# Binding the edge of a β-sheet in a multicopper oxidase domain

An exposed β-strand offers a binder backbone hydrogen bonds, but water satisfies those groups too, and they say little about which sequence belongs alongside. The chemical problem is to pair with the strand while fitting side chains to the neighbouring hydrophobic and charged patches. Here the target is a multicopper oxidase domain-containing protein from Bacteroidota, and the binder is a 65-residue miniprotein. All structures and outcomes below are model predictions, untested by experiment.

Target sequence: MSESDKILIKQGENIRIILTNNSMMRHPMHLHGHFFRTLNGQGEYAPLKTVLDIMPMETDTIEFHASEKYGDWYFHCHILYHMMSGMGRIFSYENTPANP

Starting binder: PSPSERLIVIQIDPDGDPFMVGISSETDEIQIVVEPVDDPERRRRLIERARRVAEEILERRRRAR

The two are predicted to dock like this:
Amino acid sequence: MSESDKILIKQGENIRIILTNNSMMRHPMHLHGHFFRTLNGQGEYAPLKTVLDIMPMETDTIEFHASEKYGDWYFHCHILYHMMSGMGRIFSYENTPANP
Amino acid sequence: PSPSERLIVIQIDPDGDPFMVGISSETDEIQIVVEPVDDPERRRRLIERARRVAEEILERRRRAR
């Protein structure tokens, strides 16, 4: 197993996220640069979203296509206090050029 | 041939400290991403939970129907 502060993804992958909120607060989770769908049985009818409001004790599964060529893209709680406390992660495309 | 897929599990714990486990469908490679928490004990607990989640997911994938 390896540890890192970024989640590595590759262009062309389908990224499936199983998200569980084990806390007593709702968390509106925002994904930058991509649209996702909730996997809820609606298939192609599921609306495209950039924010998922996950309620206390809820588990949701979402999926997006890793469509970009380069970059680091945030996935974070939209509540500012939570974001500043580190409730977020970065999806980083492999082969992203090092940029100062 | 199957399209490439990456499964990521994200858990927000009761104290609001998220951790993530990424697993490549092609290699079963595991990525553990934990909150950058200043408290070493909290960080250790998060890593331990993430490790247990990762092991459980790998076991389930190996038994996939």
């Amino acid at each position: 197993m390896s540890e890192s502060d970024k989640i590595l993804i590759k262009q062309g992958e389908n990224i499936r996220i199983i998200l569980t909120n084990n806390s007593m607060m709702r968390h509106p989770m925002h994904l930058h640069g991509h649209f996702f769908r909730t996997l809820n049985g609606q298939g192609e009818y599921a609306p495209l979203k950039t924010v998922l409001d996950i309620m206390p004790m809820e588990t949701d599964t979402i999926e997006f296509h890793a469509s970009e060529k380069y970059g680091d893209w945030y996935f974070h709680c939209h509540i500012l206090y939570h974001m500043m406390s580190g409730m977020g992660r970065i999806f980083s495309y492999e082969n992203t050029p090092a940029n100062p | 041939p199957s399209p490439s897929e990456r499964l990521i599990v994200i858990q927000i714990d009761p104290d609001g400290d998220p951790f993530m486990v990424g697993i490549s469908s092609e290699t079963d490679e595991i990525q553990i991403v934990v909150e950058p928490v200043d408290d070493p004990e909290r960080r250790r607990r998060l890593i331990e939970r993430a490790r247990r989640v990762a092991e459980e997911i790998l076991e389930r994938r190996r038994r996939a129907r």

At the outset, the binder's first strand runs along the target from Asn14 to Asn22, while its third lies near the target's N-terminal segment and Arg89. Every mutation is in the binder, and each variant is made from, and compared with, the best design so far.

## 1. Glu5Phe

Glu5Phe gives a poorer predicted binder and is dropped. Glu5, in the loop before the first strand, forms a salt bridge with target Arg16 and sits near target Glu63. With phenylalanine, the model finds no reliable binding arrangement. A bulky aromatic ring may be ill suited to these charged surroundings.

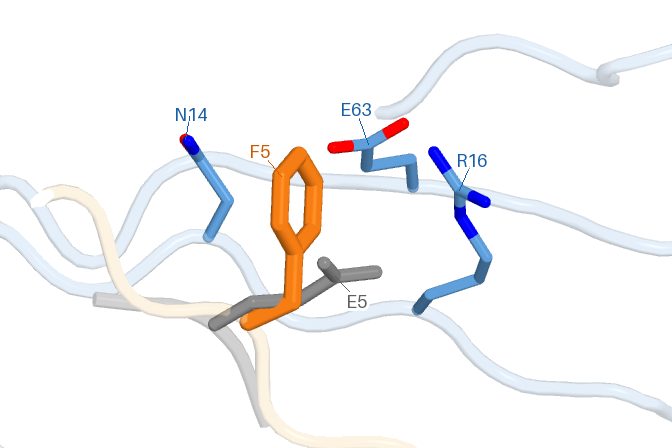
Glu5Phe near target Asn14, Arg16 and Glu63, with the old side chain gray, the new one orange and target residues blue. The close-ups each come from a single predicted structure, whose polar contacts are dashed; a bond that most other predictions lack is treated as absent in the text.

## 2. Val33Ala

Val33Ala is expected to help and is carried forward. In the third strand, valine rests against target Asp5 and Arg89, whereas alanine touches target Ile7, as binder Gln31 now does too. Binder Gln11 loses its hydrogen bond to target Asn22. The smaller side chain plausibly lets this strand settle closer to a hydrophobic surface.

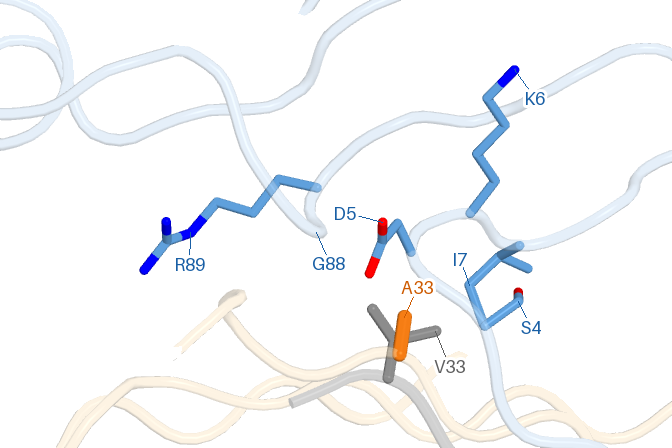
Val33Ala with target Asp5, Lys6, Ile7 and Arg89.

## 3. Arg6Leu

With Arg6Leu, the binder is much less likely to bind, by the model, so arginine stays. Arg6, in the first strand, makes a salt bridge to target Glu13 and a hydrogen bond to the backbone of target Leu8. Leucine can make neither, and lies instead against target Ile7 and Phe91. Its backbone partners change from target Asn14 and Arg16 to Arg16 and Ile18. The strand has slipped register, which may matter more than the lost charge.

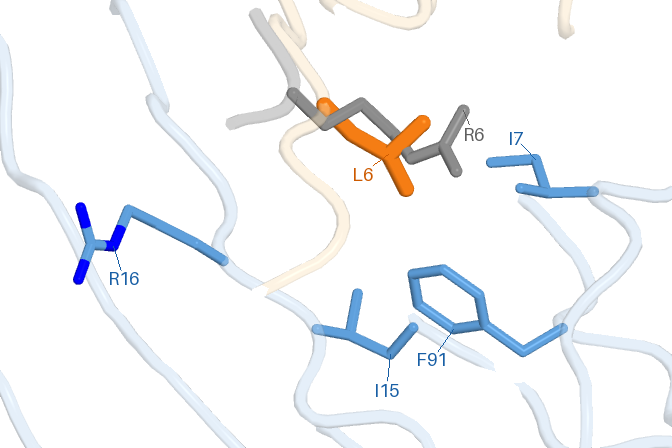
Arg6Leu, with the binders superposed, beside target Ile7, Ile15, Arg16 and Phe91.

## 4. Glu5Ala + Val34Lys + Glu35Phe + Arg51Ile

This combination is a much poorer predicted binder and is discarded. Ala5 touches target Asn14 but cannot bridge to Arg16. Lys34 reaches target Glu3 and bonds through its backbone to target Arg89, while Phe35 only grazes those residues. In the helix, Ile51 gives up arginine's contact with target Met1, which binder Ile30 also loses. A weakened hold on the target's N-terminus could contribute, but no single mutation can be blamed.

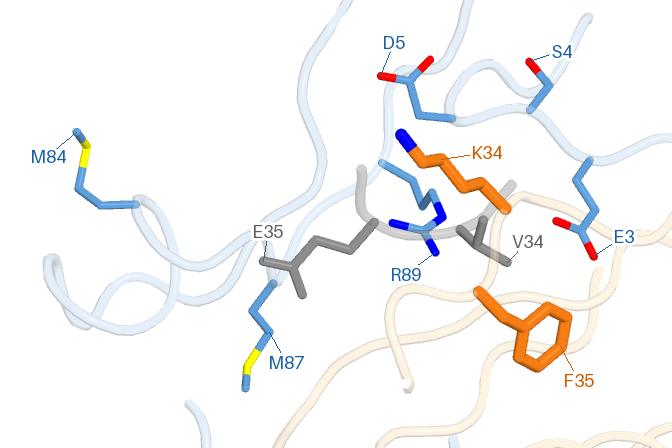
Val34Lys and Glu35Phe with target Glu3, Ser4, Asp5, Met87 and Arg89.

## 5. Pro18Ile

Pro18Ile makes a better predicted binder and joins Ala33 in the best design so far. Proline, in the second strand, contacts target Met87 and Arg89. Isoleucine keeps the Met87 contact, and binder Ile32 now meets target Glu3. A β-branched hydrophobic residue suits both a strand and a neighbouring methionine, so the gain may come partly from a better-formed sheet.

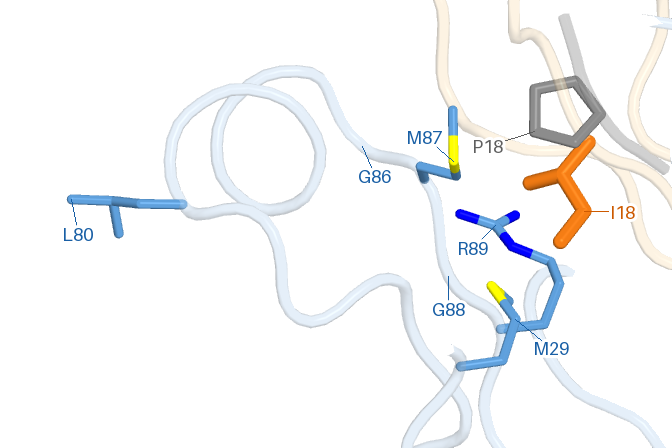
Pro18Ile with target Met29, Leu80, Met87 and Arg89.

## 6. Pro14Glu

Pro14Glu leaves predicted binding essentially unchanged and is not kept. Either residue in this loop only brushes target Asn22 and Ser23, so the added charge has no evident partner.

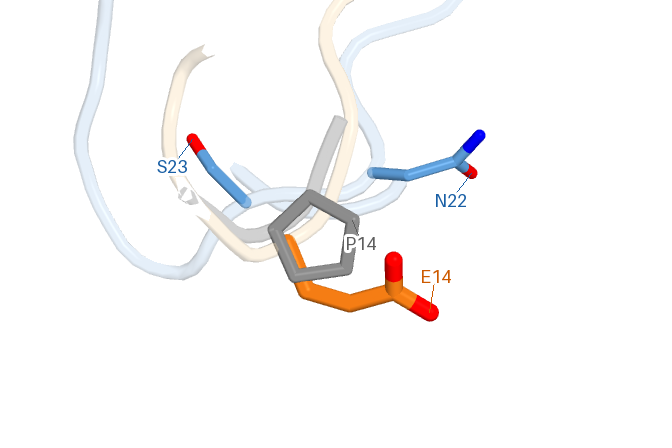
Pro14Glu beside target Asn22 and Ser23.

## 7. Arg6Leu

Arg6Leu, now in the design containing Ile18, is expected to make little difference and is not adopted. Salt bridges to target Glu13 and Glu94 disappear, but leucine stays against target Ile15 and keeps the backbone pairing with Asn14 and Arg16. Binder Ile8 and Met20 pick up target Ile17 and Phe75, respectively. The contrast with variant 3 suggests that arginine is dispensable when the register holds.

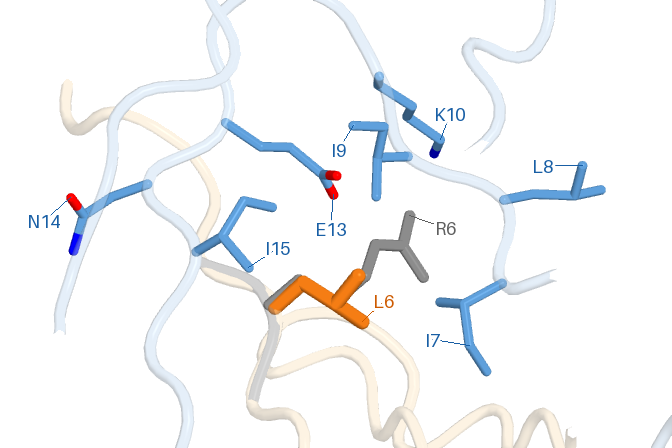
Arg6Leu with target Leu8, Ile9, Glu13, Asn14 and Ile15.

## 8. Ile30Asn

Ile30Asn is expected to hurt badly and is rejected. Ile30, in the third strand, lies against target Met1 and pairs with the backbone of target Ser2. With asparagine, no convincing complex emerges. A polar amide is a poor partner for methionine and less favorable in a strand, so both packing and pairing probably suffer.

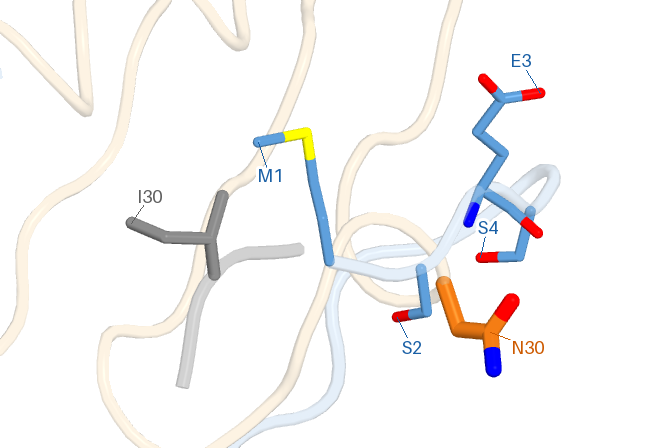
Ile30Asn, with the binders superposed, beside target Met1, Ser2, Glu3 and Ser4.

## 9. Ile8Val + Pro14Lys + Ile18Pro + Gln31Arg

By the model, this variant is far less likely to bind, and it goes no further. Val8 keeps its backbone pairing and touches target Ile7, but falls short of Ile15 and Phe91. Arg31 retains contact with target Leu8 while losing glutamine's hydrogen bond to it and its contact with Ile7. Lys14 stays peripheral, and Pro18 undoes an earlier gain, though it still touches target Met87. Binder Ile30 also stops pairing with target Ser2. Thinner hydrophobic packing is a plausible cause, though the mutations cannot be separated.

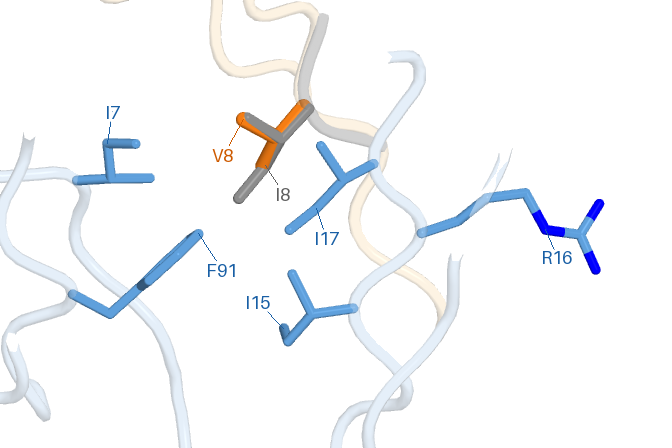
Ile8Val with target Ile7, Ile15, Arg16, Ile17 and Phe91.

## 10. Glu5Lys + Ile10Val + Ile12Leu + Arg51Asp

Together these give a far poorer predicted binder, and none is retained. Lys5 places a positive charge near target Arg16. In the first strand, Val10 no longer reaches target Phe75, while Leu12 keeps isoleucine's contacts and adds target Asn21. Asp51 loses the salt bridge to target Glu3 and most contact with Met1, and binder Ile30 and Ile32 lose contacts nearby. The target's N-terminus again looks less secure, though the responsible mutation is uncertain.

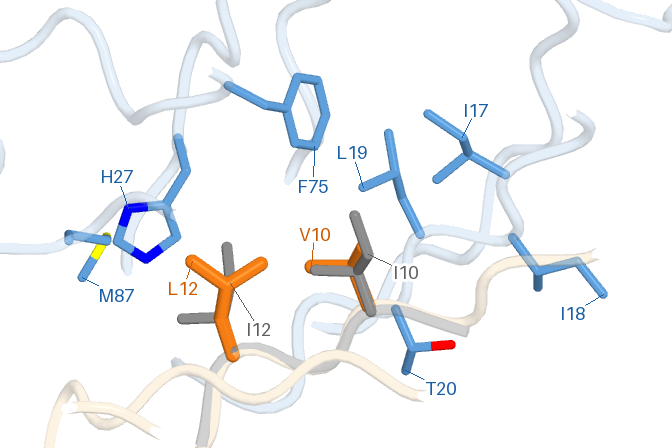
Ile12Leu and Ile10Val with target Ile17, Leu19, His27, Phe75 and Met87.

## 11. Glu5Lys

On its own, Glu5Lys is about neutral for predicted binding, so glutamate remains. Lysine sits near the like charge of target Arg16 but forms a salt bridge with target Glu63, reversing glutamate's situation. This mixed patch apparently accepts either charge, and Lys5 alone does not explain variant 10.

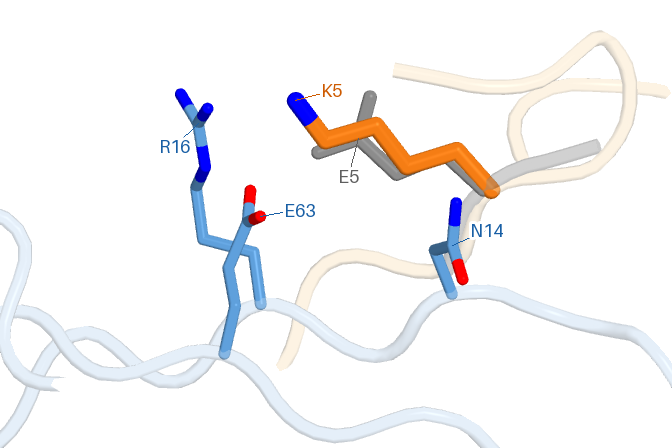
Glu5Lys with target Asn14, Arg16 and Glu63.

## 12. Ile10Gln

Ile10Gln is about as likely to bind, by the model, and is left aside. Glutamine loses contact with target Ile17 and Leu19 but still reaches Phe75 and preserves the backbone bonds to Ile18 and Thr20. New packing of binder Ile8 against target Ile17, and binder Met20 against target Phe75, may compensate.

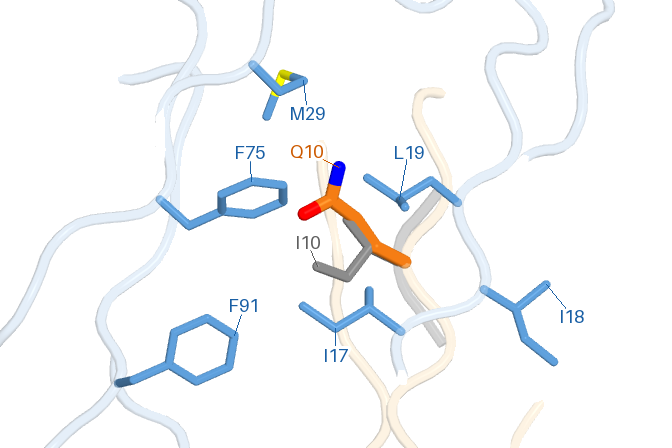
Ile10Gln with target Ile17, Ile18, Leu19, Phe75 and Phe91.

## 13. Ser4Pro + Arg6Leu + Leu7Ile + Ser24Arg

This set is expected to help and becomes the best design so far. Pro4 rests against target Arg16, and binder Glu5 takes over serine's backbone pairing with target Asn14. Leu6 contacts target Ile15, while Ile7 keeps leucine's contact with target Ile18 but not Arg16. In the second strand, Ser24 hardly reached target Glu13. Arg24 forms a salt bridge with it and bonds to the backbone of target Leu8, despite the nearby positive charge of target Lys10. It thus appears to inherit the role of Arg6, although the gain belongs to the whole set.

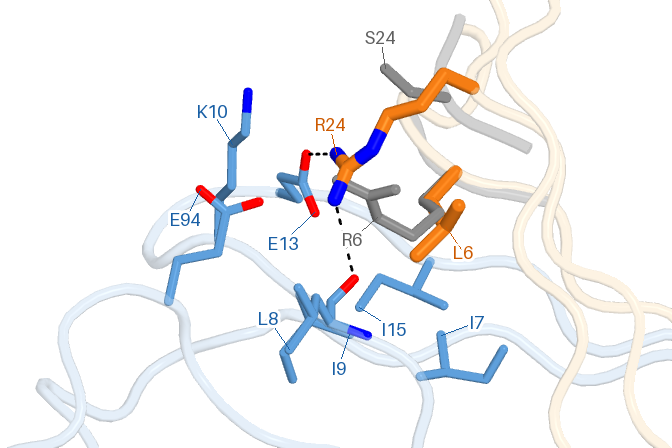
Arg6Leu and Ser24Arg with target Leu8, Lys10, Glu13 and Ile15.

## 14. Phe19Ala

Phe19Ala yields a poorer predicted binder and is not kept. Neither side chain at this second-strand position makes lasting contact with the target, and small rearrangements elsewhere do not explain the result. The ring may instead support the binder's own fold.

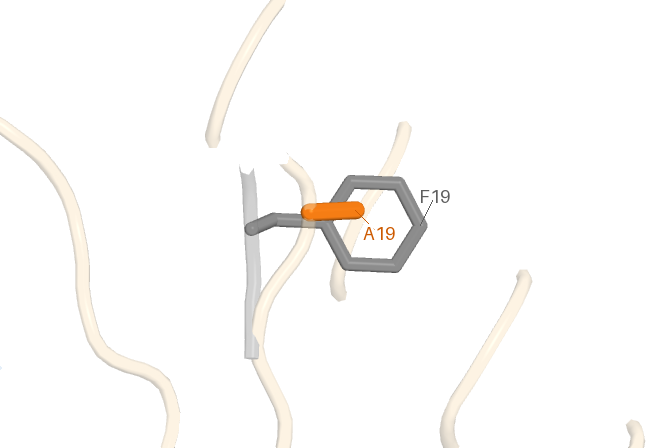
Phe19Ala, with no target residue close enough to be drawn.

## 15. Ser2Pro

Ser2Pro has no appreciable effect on predicted binding, and serine stays. Neither residue engages the target steadily from the binder's N-terminal loop, so there seems little to gain or lose.

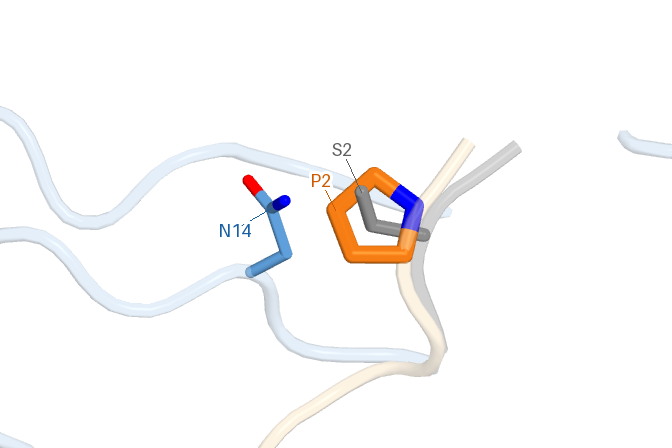
Ser2Pro with target Asn14.

## 16. Ile12Thr

Ile12Thr is expected to hurt considerably and is dropped. Isoleucine fits against target Leu19, Asn21 and His27, with backbone bonds to Thr20 and Asn22. Threonine keeps only the Asn22 pairing and touches target Ser23. The binder shifts, and its Glu5 no longer pairs with target Asn14. A smaller, more polar side chain seems unable to anchor this end of the strand.

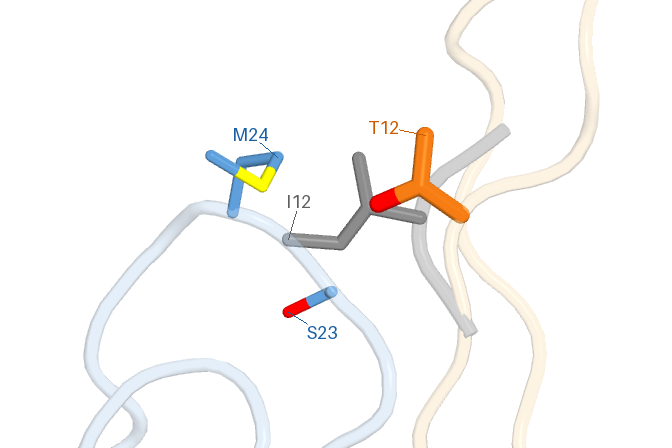
Ile12Thr, with the binders superposed, beside target Ser23 and Met24.

## What this target wants from a binder

The overall best is variant 13, carrying Ser4Pro + Arg6Leu + Leu7Ile + Pro18Ile + Ser24Arg + Val33Ala. It is a much better predicted binder than the starting design, with a confidently modelled interface.

Final binder: PSPPELIIVIQIDPDGDIFMVGIRSETDEIQIAVEPVDDPERRRRLIERARRVAEEILERRRRAR

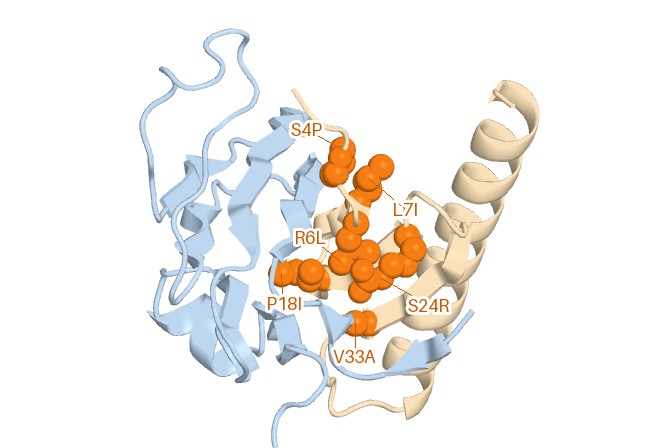
The final complex, with the target pale blue, the binder pale orange and side chains that differ from the start as orange spheres.

The predictions favor backbone pairing on two fronts: the binder's first strand along target Asn14 to Asn22, and its third along target Ser2 to Ser4. Hydrophobic side chains support both, most clearly binder Ile12 against target Leu19 and His27, and binder Ile30 against target Met1. Isoleucine is also favored at binder position 18, beside target Met87, and a small residue at 33, beside target Ile7.

Binder Ile8 against target Ile15 and Phe91, Arg24 near target Glu13, and Arg51 near target Glu3 look worth keeping, though they were changed only in combinations. There is more freedom at binder positions 2 and 14, while position 10 tolerates glutamine and position 5 either charge. The predictions argue against polar replacements at 12 or 30, phenylalanine at 5, stripping the ring from Phe19, and changes that let the first strand slip out of register.